User: The target is L-fuculose phosphate aldolase from Bacteroidota.

Target sequence: MIVHPIPEEEITGFIHWAHEAERLGLVLCSSGNMSHRFDDEHMLISASGSWLGQLEESQIAFLRTGSGEILNGKKASGESAMHRAIMTCRPDIDTILHFQSPAATTLACMDIVPDYNVIIEIPVYIGKISYVPFIMPGSQMLAEAVAAEMTESSIVQMRNHGQVVCGSGYAGTIQKAAFFELACSIILQSNLRAKPIPDGGIQLLKHYNYLNK

Starting minibinder: MRRFPSPISSEFFIDEDGNYAMRLRYEIPRGDEDDFREFAREVLDSDPFIEYEVEFEDSDDDDFVIADLLVRYLK

Predicted structure:
């Protein structure tokens, strides 16, 4: 097998932001995985079984986005099909994080759909949050279901599983996850009584072009 | 491949032959049945260890049908 090394300039940022995802409490141990596309054909994804908080270069898979062909001999995350499906249907983004943060995951395990617009960061940076039912992790059907929802959403709640976020740039993508966790924490700590931003406030944010950053 | 909205529900069981099975139900526009069959084929046919079936039922909304996709994982 011919091994193609990861382009040197892509390594440091991927590792830094994988570590940051864990530092912010978005992943726990081997839970979660992250990918980043640096051109039209290629992407990085965390290796199967890796801990994002301790990620090293040897635990980064380098692959062709379209085919999933592994270029550096590292086994990609078991959820790589989901990451590739999202990259394919959202040409405007380059970064994906699967996370399992405490408050967001608590809500993913409950049979409710709260109004997440309890703080301005939700409409400003995230917008719509979509849902998929529990589907076999690592399956093509999960990958397709999530990709379908991400055509109109930057965050998908996967019931009894966790979340997926996509965005442009590492920082912007991870920030969405952190703000979502904050909103979920507020909702839970308020015993589901948190008051959403009034409709007039949402309309003013739209009027001044603050939304969906 | 035609993209469909995510399933509205999922169900899991062991079939009579001992295979793990996953049933996904979609609400799709009436008339899209052939497109849904092609979607399922494109997603699932490449795996020789999977069998699947697609059936359609009436939805409460006349403009839609329920696509019932049953996926069996062969041993």
């Amino acid at each position: 097998m011919i091994v193609h090394p990861i382009p040197e300039e892509e390594i440091t940022g991927f590792i830094h932001w994988a570590h940051e995802a864990e530092r912010l409490g978005l992943v726990l141990c081997s839970s979660g995985n992250m990918s980043h596309r640096f051109d039209d054909e290629h992407m990085l994804i965390s290796a199967s079984g890796s801990w994002l908080g301790q990620l090293e270069e040897s635990q980064i898979a380098f692959l062709r986005t379209g085919s999933g062909e592994i270029l550096n001999g590292k086994k990609a995350s078991g959820e790589s099909a989901m990451h590739r499906a999202i990259m394919t249907c959202r040409p405007d983004i380059d970064t994906i994080l699967h996370f399992q943060s405490p408050a967001a995951t608590t809500l993913a395990c409950m049979d409710i759909v709260p109004d997440y617009n309890v703080i301005i960061e939700i409409p400003v940076y995230i917008g719509k949050i979509s849902y998929v039912p529990f589907i076999m992790p690592g399956s093509q059907m999960l990958a397709e279901a999530v990709a379908a929802e991400m055509t109109e959403s930057s965050i998908v709640q996967m019931r009894n599983h966790g979340q997926v976020v996509c965005g442009s740039g590492y920082a912007g993508t991870i920030q969405k996850a952190a703000f979502f966790e904050l909103a979920c924490s507020i909702i839970l700590q308020s015993n589901l009584r948190a008051k959403p931003i009034p409709d007039g406030g949402i309309q003013l944010l739209k009027h001044y072009n603050y939304l969906n950053k | 491949m035609r993209r469909f909205p995510s399933p509205i529900s999922s169900e899991f069981f062991i079939d009579e032959d001992g295979n793990y099975a996953m049933r996904l139900r979609y609400e799709i526009p009436r008339g899209d049945e052939d497109d849904f069959r092609e979607f399922a084929r494109e997603v699932l046919d490449s795996d020789p260890f999977i069998e699947y079936e697609v059936e359609f039922e009436d939805s409460d909304d006349d403009d839609f049908v329920i696509a019932d996709l049953l996926v069996r994982y062969l041993k």

Every structure and binding effect discussed here is computed, not measured.

Binder Y20 touches target M136, and binder F39 touches target M141 and E144. Is binding lost with Y to R at position 20 plus F to Q at position 39?

Expert: Yes, predicted binding declines sharply. No reliable bound arrangement emerges. Polar side chains may cover the target's methionines poorly, though neither replacement can be blamed alone.

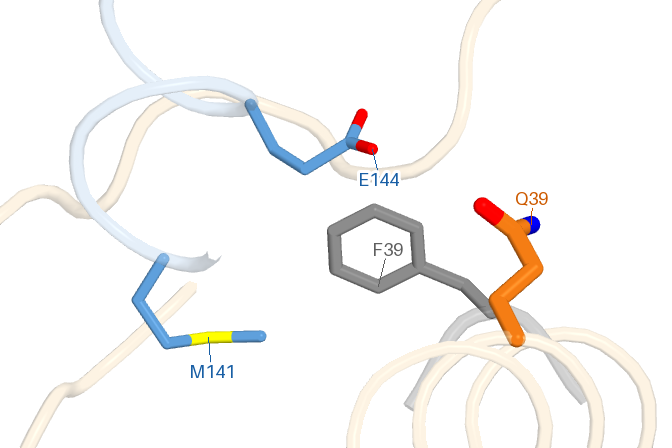
F to Q at position 39, with the old side chain gray, the new one orange, and target M141 and E144 blue. The close-ups each come from a single predicted structure, whose polar contacts are dashed; only those that persist from model to model count as bonds in the text.

User: Binder loop residue R3 touches target A148. Does R to Q at position 3, with F to N at position 39, outperform the incumbent?

Expert: No, it is predicted to underperform badly. Its placement is uncertain, and losing the ring at position 39 is a possible shared cause.

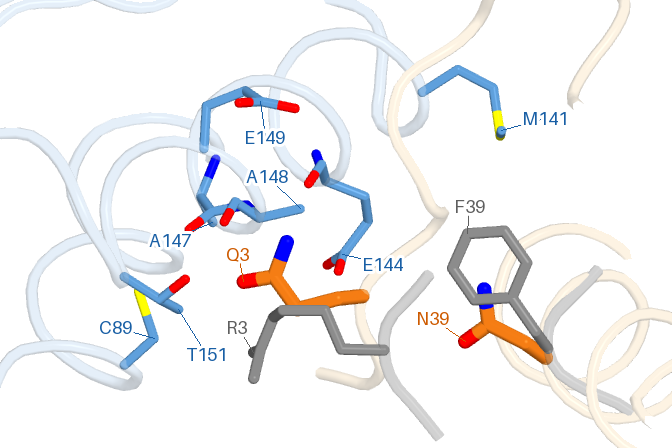
R to Q at position 3 and F to N at position 39, overlaid on the earlier pose near target M141, E144 and A148.

User: Binder loop residue S6 touches target A145 and hydrogen-bonds to target E149. Does S to R at position 6, with Y to L at position 20, bring stronger binding?

Expert: No, modelled binding weakens greatly. There is no dependable pose to explain why, though arginine may be too bulky here.

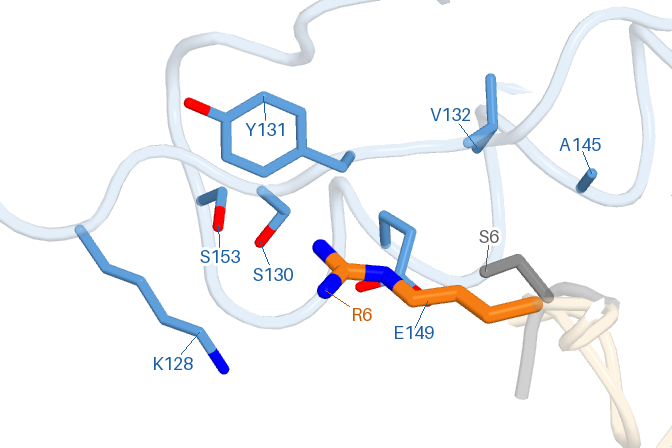
S to R at position 6, overlaid on the earlier pose near target V132, A145 and E149.

User: Binder L24, on a strand, and L44, on the helix, both meet target M141. Is L to M at position 24 plus L to Y at position 44 harmful or helpful?

Expert: Very harmful, the predictions say. No convincing complex forms, perhaps because the leucines fit around M141 in a way that longer or larger groups cannot.

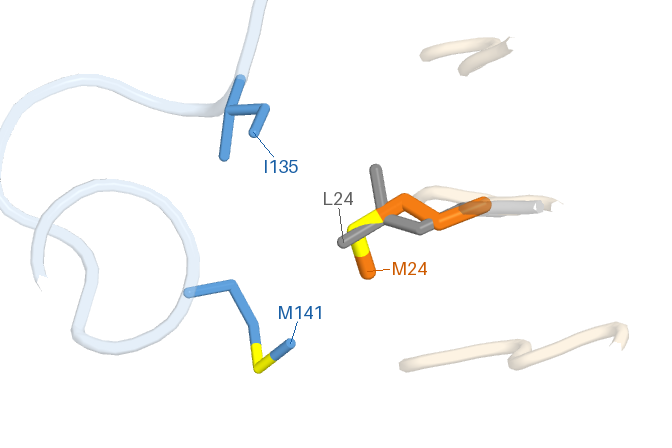
L to M at position 24, overlaid on the earlier pose near target I135 and M141.

User: Is binding lost with R to F at position 3, the contact with target A148?

Expert: No, predicted binding is preserved, and the starting design remains the incumbent. The ring rests against target C89 instead, apparently an even trade.

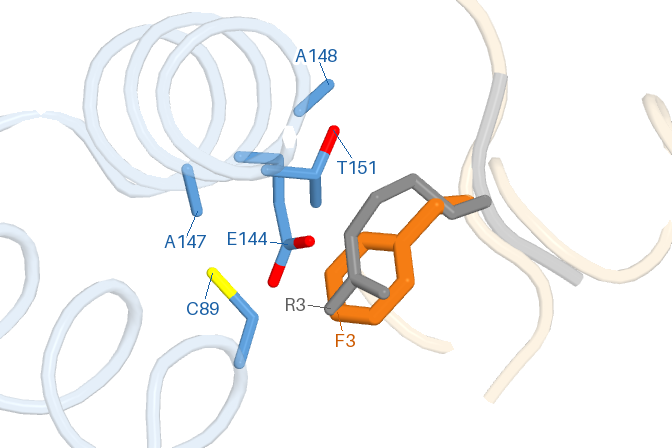
R to F at position 3, near target C89, E144 and A148.

User: Does S to A at position 6, against target A145 and E149, outperform the incumbent?

Expert: Yes, it outperforms in the predictions and becomes the incumbent. Alanine gives up the side-chain hydrogen bond to E149 but keeps the backbone one, still touches both residues, and adds target V132. A small nonpolar group seems to suit this spot better than a hydroxyl.

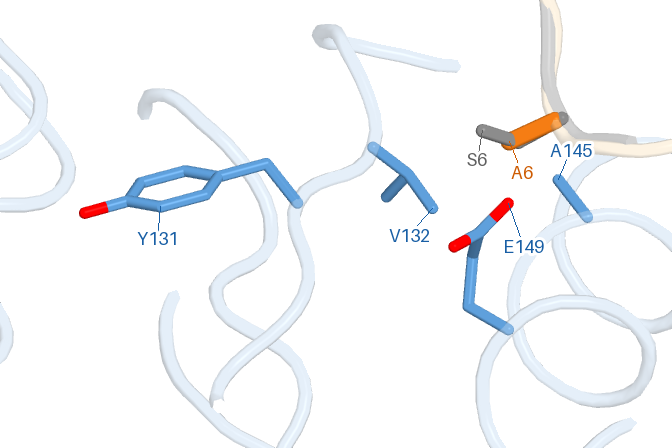
S to A at position 6, near target V132, A145 and E149.

User: Binder F12, on the first strand, lies against target F134. Does F to Y at position 12 bring stronger binding?

Expert: No, computed binding weakens. Tyrosine touches target F134 and M136 and hydrogen-bonds to their backbones, so the contacts don't explain the decline. Stripping water from the hydroxyl may cost more than those bonds repay.

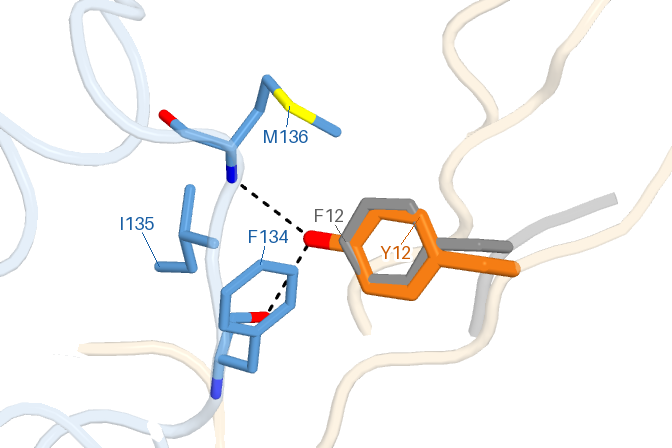
F to Y at position 12, near target F134, I135 and M136.

User: Binder helix residue V43 touches target Q140, M141 and E144, while strand residue I66 makes no lasting contact. Is V to L at position 43 plus I to T at position 66 harmful or helpful?

Expert: Helpful, by prediction, and both carry forward. L43 keeps the same partners, and T66 stays unengaged. Binder V71 now meets target M141 in place of binder F39 and L69, and binder A6 leaves target V132. Leucine's reach may improve the fit against the target helix, but its effect isn't isolated.

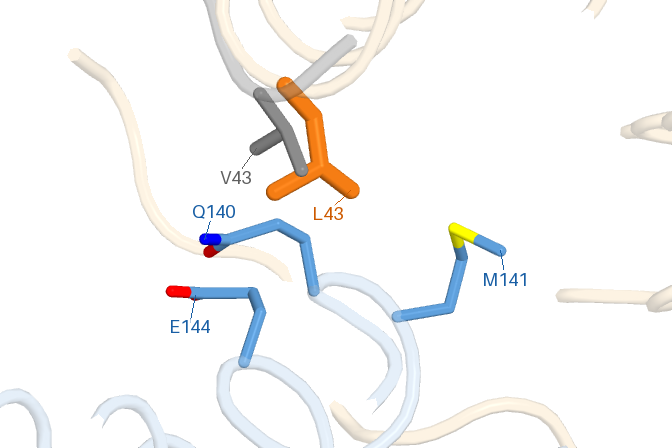
V to L at position 43, near target Q140, M141 and E144.

User: Binder loop residue F4 only grazes target A148. Is binding lost with F to L at position 4?

Expert: Yes, predicted binding declines steeply. Leucine also grazes A148, and binder P7 gains target A145, but binder A6 loses its backbone hydrogen bond to target E149. The ring may help shape the loop.

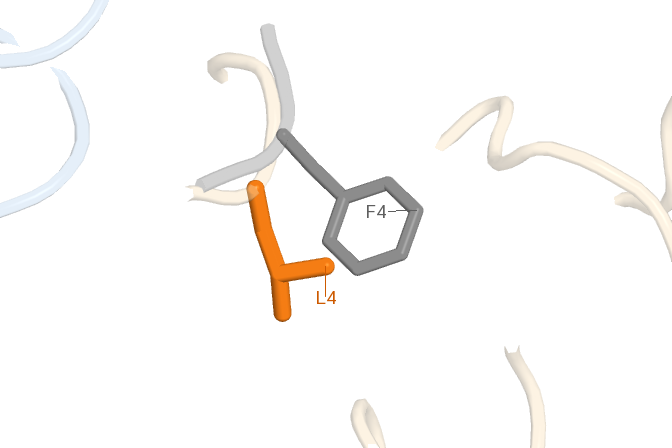
F to L at position 4, with no target residue close enough to draw.

User: Binder L24 touches target M141, and binder F39 now touches only target E144. Does L to Y at position 24, with F to R at position 39, outperform the incumbent?

Expert: No, it is expected to underperform by far. Y24 reaches target I135 and M141, but R39 holds no contact. Despite some gains elsewhere, binder A6 loses its hydrogen bond to target E149, and binder F12 and M22 leave target F134 and I135, respectively. The pair may shift the whole interface unfavorably.

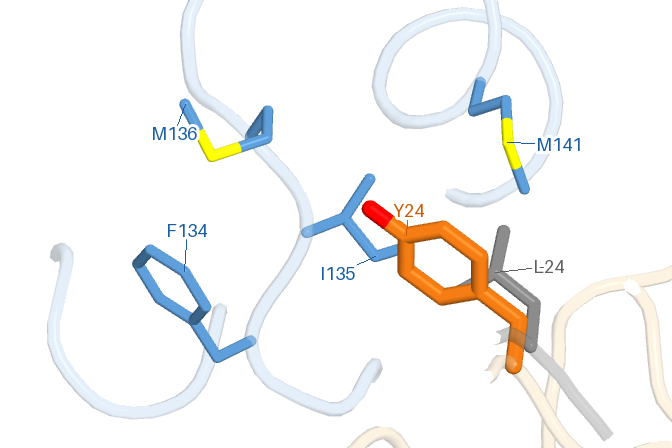
L to Y at position 24, near target I135 and M141.

User: Binder A6 sits against target A145 and E149. Does A to G at position 6 bring stronger binding?

Expert: No, modelled binding weakens drastically. The binder has no trustworthy placement. Glycine removes the methyl group and probably loosens the loop.

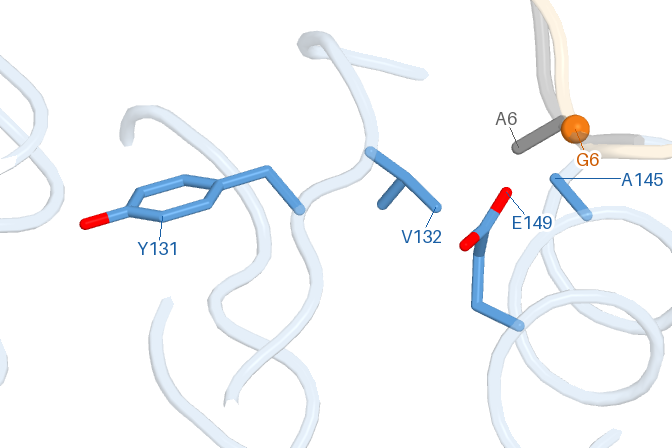
A to G at position 6, near target V132, A145 and E149.

User: Binder E55, on the third strand, has no consistent target partner. Is E to S at position 55 harmful or helpful?

Expert: Neither; it is predicted to be roughly neutral, so the incumbent stays. Serine finds no partner either, which likely explains the tolerance.

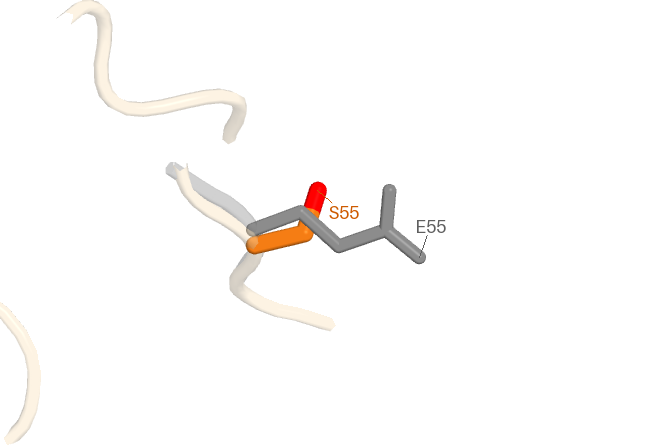
E to S at position 55, with no target residue close enough to draw.

User: Binder strand residue S10 touches target P133 and hydrogen-bonds to the backbone of target F134. Is binding lost with S to M at position 10?

Expert: Yes, computed binding declines severely. No clear docking emerges. Methionine lacks the hydroxyl and is probably too large to sit so near the target's backbone.

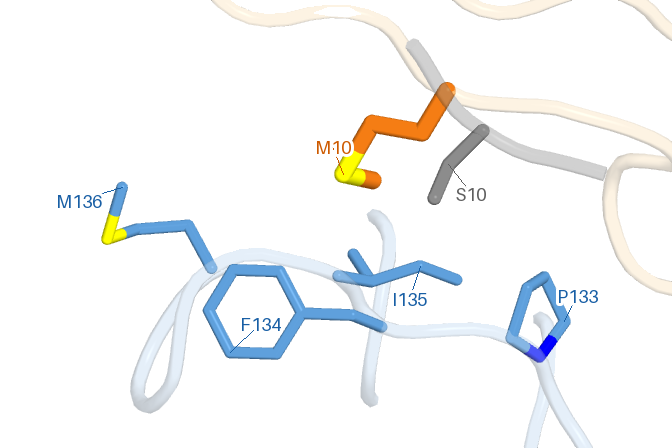
S to M at position 10, near target P133 and F134.

User: Binder R3 now forms a salt bridge with target E144 besides touching A148, and binder L43 meets target Q140, M141 and E144. Does R to L at position 3, with L to F at position 43, outperform the incumbent?

Expert: No, it underperforms heavily in the predictions. Its pose is unresolved. Leucine cannot form the salt bridge, and phenylalanine may crowd the target helix; either could be responsible.

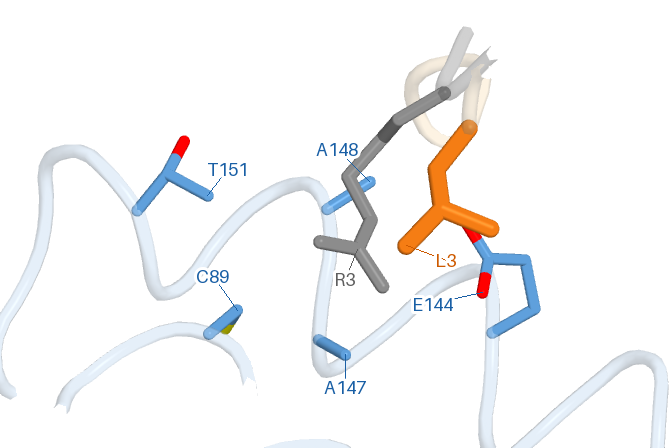
R to L at position 3, overlaid on the earlier pose near target E144 and A148.

User: On the binder's second strand, Y20 now lacks a stable contact, while M22 touches target I135, M136 and M141. Does Y to F at position 20, with M to E at position 22, bring stronger binding?

Expert: Yes, stronger binding is predicted, and both are kept. F20 remains unengaged, while E22 still touches M141 and hydrogen-bonds to the backbone of M136. Its carboxylate plausibly satisfies an exposed backbone NH, although the two replacements' effects can't be separated.

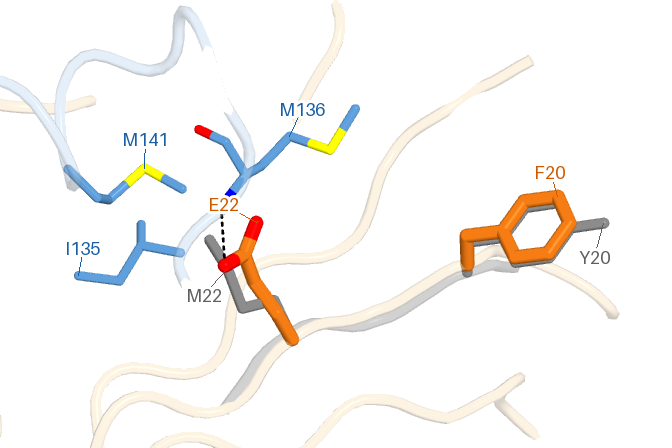
M to E at position 22 and Y to F at position 20, with target I135, M136 and M141.

User: Which design is best overall?

Expert: The incumbent carrying A6, F20, E22, L43 and T66. It is predicted to bind far better than the starting design, with a confidently modelled interface.

Its sequence: MRRFPAPISSEFFIDEDGNFAERLRYEIPRGDEDDFREFARELLDSDPFIEYEVEFEDSDDDDFVTADLLVRYLK

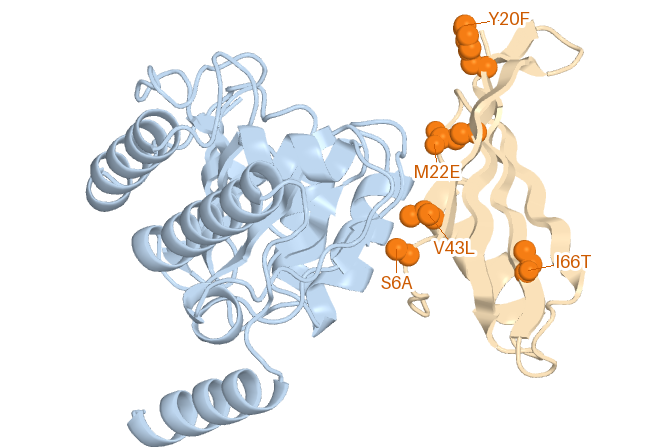
The whole complex, with the target pale blue, the binder pale orange, and side chains that differ from the start as orange spheres.

User: What does this target want from a binder?

Expert: The predictions favor a largely nonpolar cradle for target M141, built from binder L24, L43, L44 and V71. Along the target loop from P133 to M136, they favor packing by binder P7 and F12, plus hydrogen bonds to the target's backbone from a small serine at position 10 and glutamate at 22. On the target helix, they favor alanine at binder position 6, with its backbone bond to target E149. Target E144 meets binder F39 and R3, although phenylalanine at position 3 does about as well in the starting design.

They disfavor glycine at binder position 6, methionine at 10, tyrosine at 12 and leucine at 4. Polar residues at 39 and aromatic ones at 24, 43 or 44 also look risky, but that evidence comes only from paired replacements.